# Side chains at the interface of a minibinder and an FAD-binding protein

Our target was the FAD-binding FR-type domain-containing protein from the Microgenomates group.

Target sequence: MQLTVKDTKTESKDCFSLILEKPENFSFYPGQFLDIGSPREAGRIFSISSSPTERFIMLTIKLTSSSFNKKLQGLKKGDLVSSSHPAGTVVIDDSSPIVFLSGGIGIAPHRSMIKYAVDQKFSLPITLIYSNSDDDFIFKKELDEWVKQYPKLKIHYINTSKDGRLTEEKLQQLYPKPYTQHTGPSGQDPIFYLAGPPKMVDDFENILLSMGIDETSIRTDRFDGL

Starting binder sequence: MTFAEGGEEFIEELRKTESNKRLVRLLRKLIEAFGGEVSTPDEFRERLNSRTIALLRELGKFQSREIFHALQKKMPAFAEVLQEVAKSR

In silico complex, binder last:
């Protein structure tokens, strides 16, 4: 399909957002991605960082030196981009408490999920543990405002350059029991959403498994795969 | 292309990366559970049961965006059904 550029926005020294006009029949689930440039070009896939409840489509893109990335950086209002339909299998689930473990640009799909949960007035606890290599946490202003709108939303910002890598010990301090396998009715076990660079996601997953979290409660999205 | 043919080619690519071991194991279980001769979306849907649904849901939880996108290109029939099951409860 063709999508019209509405705006672009600098998010940080390393990231920008591409804001697209949302077609009337455009539907997706929070956590899905688009293949941009397909089929005409070797496409690139980007998680949708906007919520289905928002009146625009947003893709949040890490800056690279590739010609394709530079072409995206040069897009202006009114330009057209070729896109796939939304795709992906790691989508938000509203049946249980949610814990997001976001690494760097991995915040993009989690922003979509959190905004959706806020707007749809989910009733269960949501915890975001947002790990970044510096204090430049993209979306922080919005995230902090959403905490005011959703009392059960808790956010922990981790600067790994200052605080070190996330450890099992630190995670237990931020998210103490009852996220273990010992649960009451179904929907009481938290679902863990991990997103970011593959090695960071592997590290997060290994921490959760070492804490006894059932692997069926962990959903992962590794940004650089095959 | 049958599920066995596409699946084994995709597994060969996945095995180049150590962190893909769980995905490889799940794909092999799915080829066994569905049968390797399956090739169309309707054939996959006809073979949905409690076991194949559980395996599909497990596989859907461990996507890389790049891996799922490659799966859609290599095995579009399987990927269609996987996405349907992963979005349903």

Every structure and every effect on binding here came from computation, not experiment.

## The binder's tail and the patch around target Thr89

We begin with R89Q, at the binder's C-terminus, where Arg89 had no lasting contact with the target. The substitution left the binder about as potent as the start in predicted binding. Glutamine found no steady partner either, so this loose end probably contributed little. The starting sequence remained the working design.

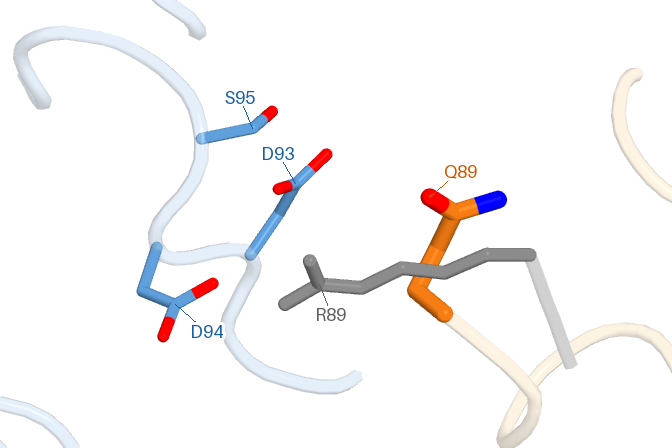
R89Q with target Asp93, Asp94 and Ser95; in the close-ups, the old side chain is gray, the new one orange and target residues blue. In every panel, a dashed line is a polar contact in that particular model; the text follows the consensus of the predictions, so the two can differ.

The next design carried F68L, in helix 5, where the binder's Phe68 lay against target Phe33, Ala87, Gly88 and Thr89. The complex was predicted to form less readily. Leucine reached only Phe33, which suggests that it took the broad aromatic ring to span both that residue and the neighboring loop. Phe68 stayed.

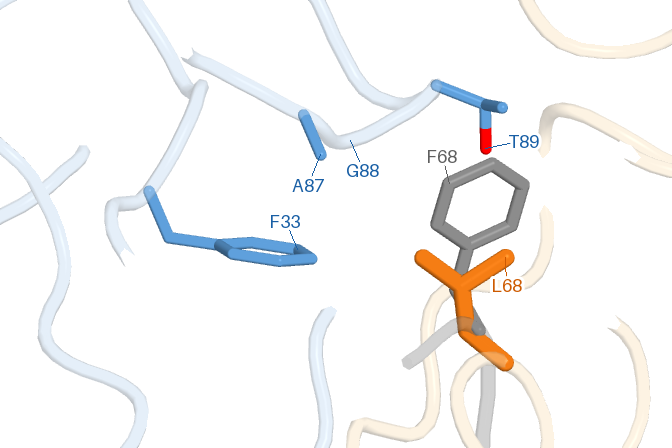
F68L with target Phe33, Ala87, Gly88 and Thr89.

Now consider G60M, in helix 4. The backbone of the binder's Gly60 made a hydrogen bond to target Thr89. With methionine in place, predicted binding fell sharply. The new side chain rested on Thr89, but the hydrogen bond was gone. Glycine, having no side chain, probably allowed a closer approach of the backbone, and it was kept.

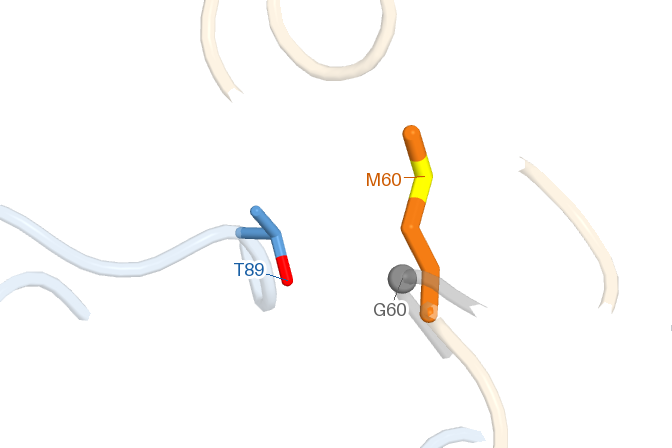
G60M with target Thr89.

## Charged residues from target Asp202 to Asp224

Also in helix 4, E58D shortened an acidic side chain that sat near another negative charge, target Glu215. In the model, this made the binder more potent at binding than the working design. Asp58 had no steady contact, so withdrawing the carboxylate may have eased a repulsion.

Its neighbors shifted too. Binder Phe62 met target Thr216 and binder Ser64 met target Asp221, while binder Lys61 and Ser64 lost hydrogen bonds to the target's backbone. E58D entered the working design.

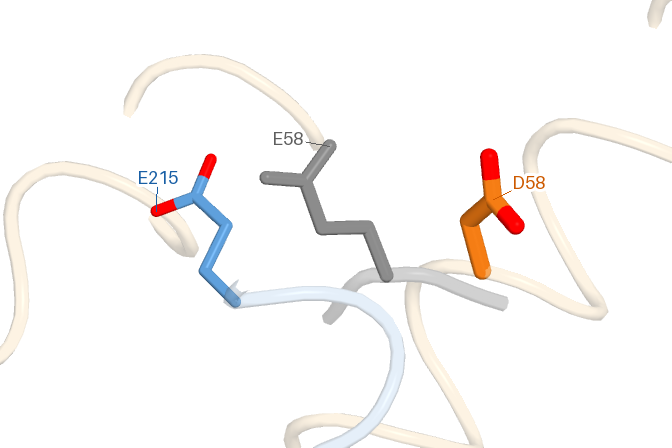
E58D with target Glu215.

On that background came R65N, in helix 5. The binder's Arg65 lay against target Phe33, Ile45, Asp221 and Phe223, hydrogen-bonded to Ser47, and held Asp221 through both a salt bridge and a backbone hydrogen bond. With asparagine, the complex was expected to form less readily.

Asn65 still touched target Phe33 and Asp221, and it hydrogen-bonded to Asp221 and the backbone of Gly31. But the salt bridge disappeared, along with the contacts to Ile45, Ser47 and Phe223. A short, neutral amide apparently could not replace arginine's reach and charge, so Arg65 stayed.

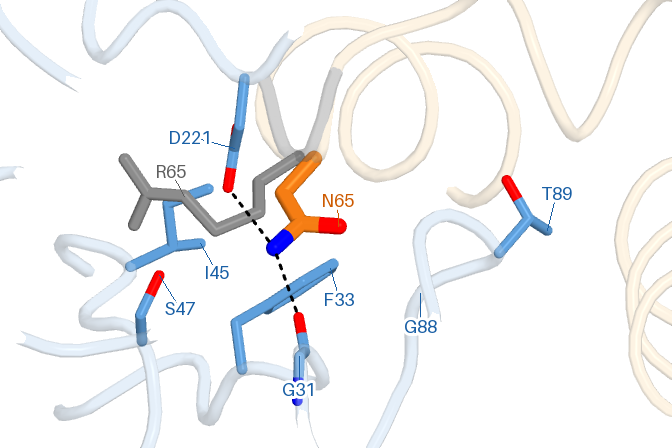
R65N with target Gly31, Phe33, Ile45, Ser47 and Asp221.

Over in helix 2, S19D replaced a serine that only grazed target Asp202 and Arg222. Computed binding dropped steeply. Asp19 put a negative charge beside target Asp202, and among other shifts, binder Arg65 lost its backbone hydrogen bond to target Asp221. Repulsion was the likely cause, and serine was retained. Notice that a residue with so little contact was still not free to change.

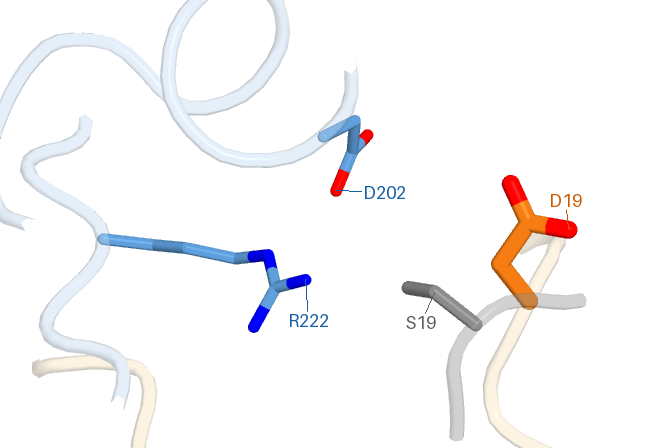
S19D with target Asp202 and Arg222.

Back in helix 5, E66D trimmed a glutamate that leaned on target Ile45, Asp224 and Gly225. The binder was predicted to be about as potent as the working design. Asp66 touched target Phe223 and Gly225 and hydrogen-bonded to the backbone of Asp224 and Gly225, but it also sat near the charge of Asp224. Gains and costs may have cancelled, and the substitution was not kept.

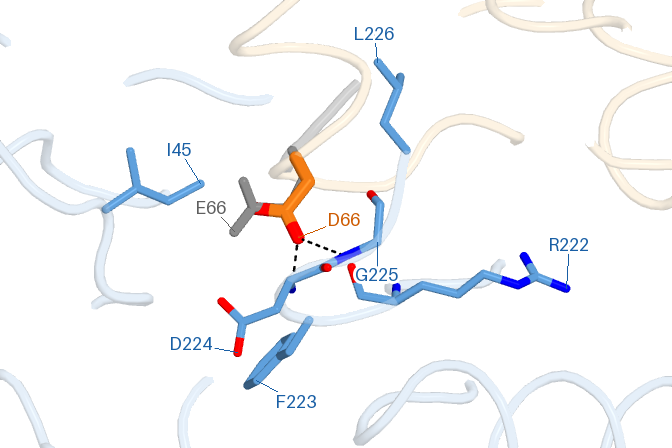
E66D with target Ile45, Phe223, Asp224 and Gly225.

K61R exchanged one positive residue for another in helix 4, where the binder's Lys61 lay along target Arg219 despite their like charges. The modelled complex formed about as readily as before. Arg61 added hydrogen bonds to target Thr216 and Thr220, yet it remained beside Arg219, and binder Arg22, Phe62 and Ser64 lost some packing. This looked like an even trade, and lysine stayed.

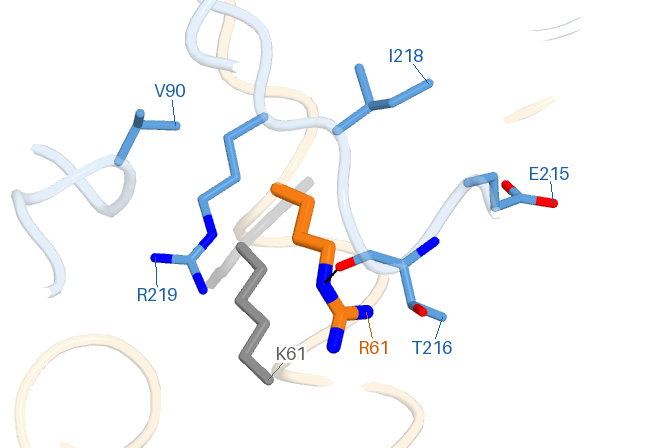
K61R with target Val90, Glu215, Thr216, Ile218 and Arg219.

## The loop before helix 5, and helix 6

S64G removed the side chain of a binder loop residue that rested on target Asp221. With glycine in place, predicted binding stayed level. Gly64 merely brushed target Val90, Thr220 and Asp221, suggesting that the serine's contact was worth little. The working design was unchanged.

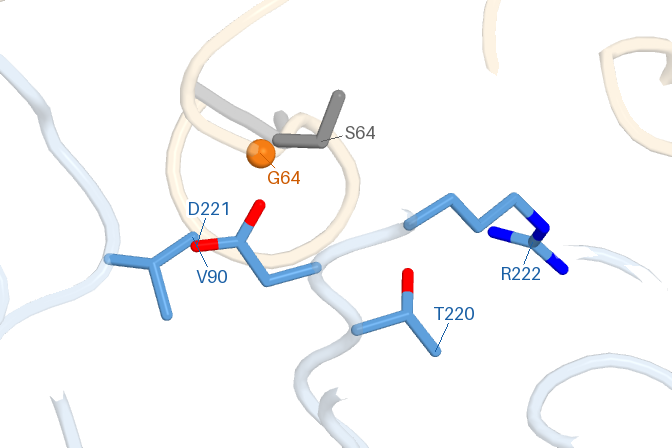
S64G with target Val90, Thr220, Asp221 and Arg222.

In helix 6, K87L replaced a lysine that lay against target Tyr29. By the calculation, this rendered the binder more potent at binding its target. Leu87 kept Tyr29 and also reached target Val91, although binder Leu82 lost touch with target Thr89. A branched hydrocarbon probably suited these aromatic and aliphatic neighbors better than a flexible, charged chain. K87L joined E58D in the working design.

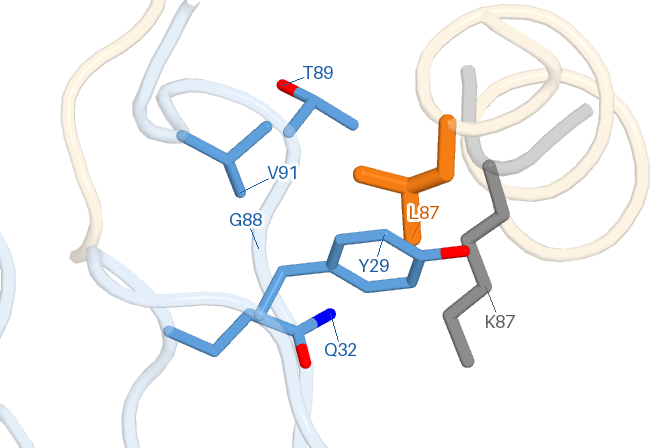
K87L with target Tyr29, Gln32, Gly88, Thr89 and Val91.

The following design carried S64M, again at the binder serine that touched target Asp221. The complex was predicted to form far less readily. Methionine lay against target Arg222 instead, binder Arg65 lost its packing and backbone hydrogen bond with Asp221, and binder Phe62 left target Thr216. The larger side chain seemingly displaced the loop, and new contacts from binder Gln63 did not compensate. Serine stayed.

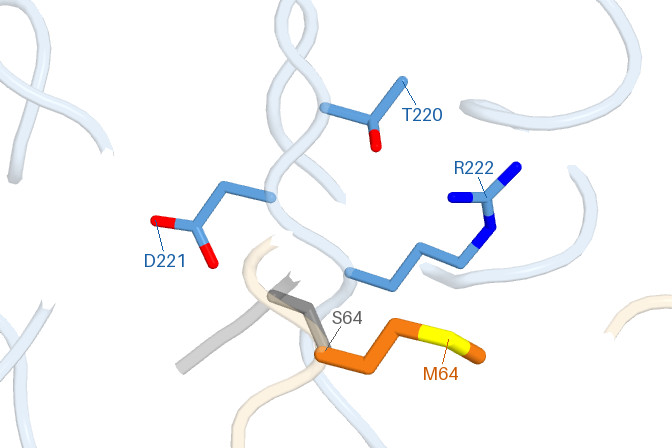
S64M with target Thr220, Asp221 and Arg222.

Next door, Q63A cut back a glutamine that, in the working design, only skimmed target Thr89, Val90 and Thr220. With alanine there, computed binding rose. Ala63 itself made just glancing contact with Thr89 and Val90, so its own contacts did not explain the gain.

Binder Arg65, however, regained a salt bridge to target Asp221, which came and went between models, while losing its hydrogen bond to target Ser47. Perhaps shedding an underused, flexible side chain let the loop settle. Q63A was carried forward.

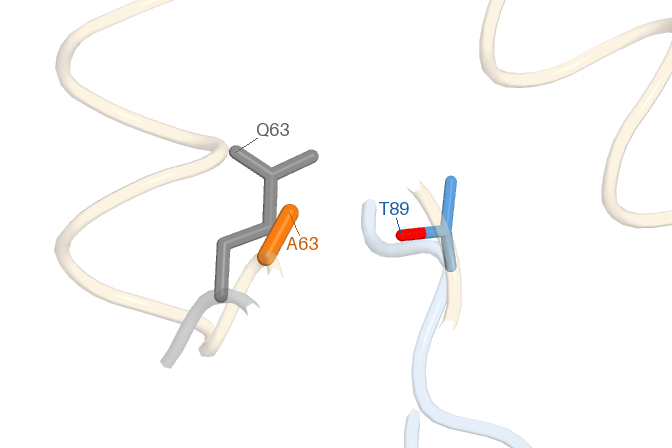
Q63A with target Thr89.

## Around target Ile45 and Asp221

E66V took us back to helix 5, where the binder's Glu66 now rested only on target Ile45. The substitution left predicted potency about equal to that of the working design. Valine scarcely reached Ile45, and binder Arg65 lost its backbone hydrogen bond to target Asp221. The glutamate's charge seemed dispensable, but valine offered no advantage and was not kept.

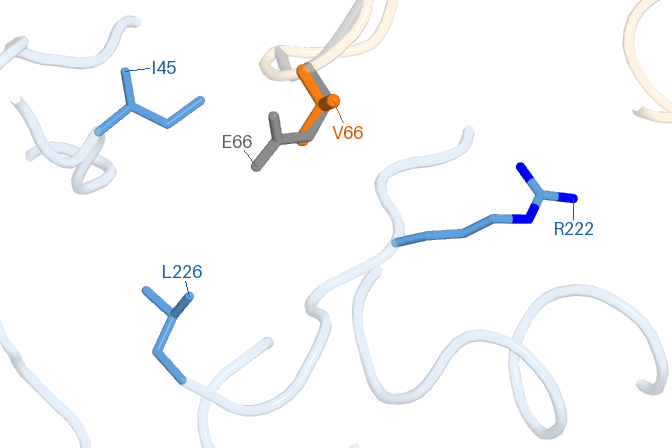
E66V with target Ile45, Arg222 and Leu226.

S64G then returned, this time beside Ala63, with the binder's serine still against target Asp221. The complex was expected to form about as readily as with serine. Glycine again made only faint contact with target Val90, Thr220 and Asp221, while binder Arg65 traded its salt bridge for the hydrogen bond to target Ser47. Small size probably mattered more here than the hydroxyl. The working design kept Ser64.

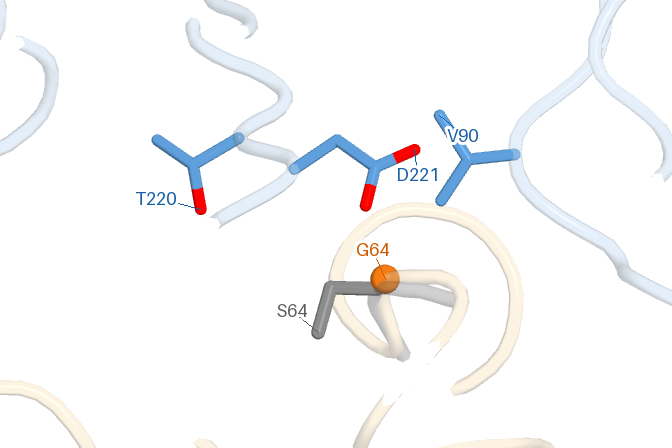
S64G with target Val90, Thr220 and Asp221.

E66Y put an aromatic ring in place of the binder glutamate that touched target Ile45. Modelled binding held level. Tyrosine spread across target Ile45, Phe223 and Gly225, while binder Arg65 again lost its backbone hydrogen bond to target Asp221. Since aspartate, valine and tyrosine all fared like glutamate, this position probably had little influence. Glu66 remained.

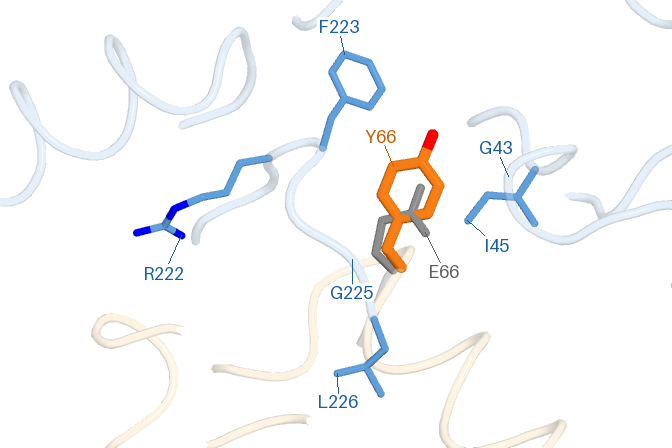
E66Y with target Gly43, Ile45, Arg222, Phe223, Gly225 and Leu226.

## The interface as a whole

The best design overall combined E58D, Q63A and K87L. It was predicted to bind far better than the start, and its interface was modelled with confidence.

Final binder sequence: MTFAEGGEEFIEELRKTESNKRLVRLLRKLIEAFGGEVSTPDEFRERLNSRTIALLRDLGKFASREIFHALQKKMPAFAEVLQEVALSR

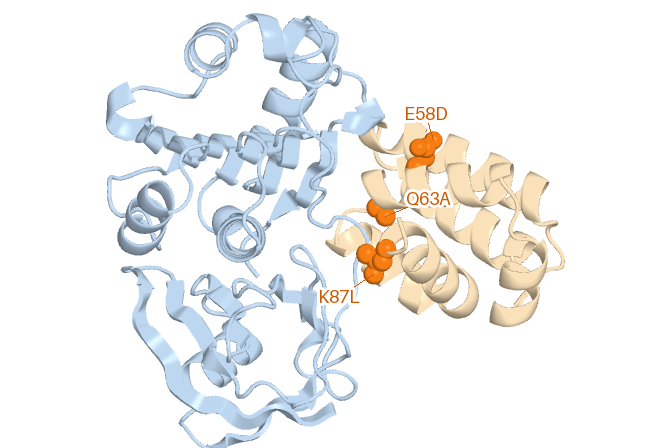
The whole final complex, with the target pale blue, the binder pale orange and the side chains that differ from the start as orange spheres.

So what did this target want from a binder? At the center, the predictions favored a long, positive arginine at binder position 65, reaching target Ile45, Asp221 and Phe223, and an aromatic ring at 68, spanning target Phe33 and the loop from Ala87 to Thr89. Binder His69 hydrogen-bonded to target Asp35 and binder Arg22 paired with target Glu215, though neither was varied.

Around that center, the predictions favored small binder residues: glycine at 60, alanine at 63, and serine or glycine at 64. They also preferred a hydrophobic leucine at 87, against target Tyr29 and Val91, and the shorter acid at 58. Binder positions 61, 66 and 89 tolerated the substitutions tried.

The things to avoid, on these predictions, were methionine's bulk at binder positions 60 and 64, shorter side chains at 65 and 68, and negative charge close to target Asp202 or Glu215.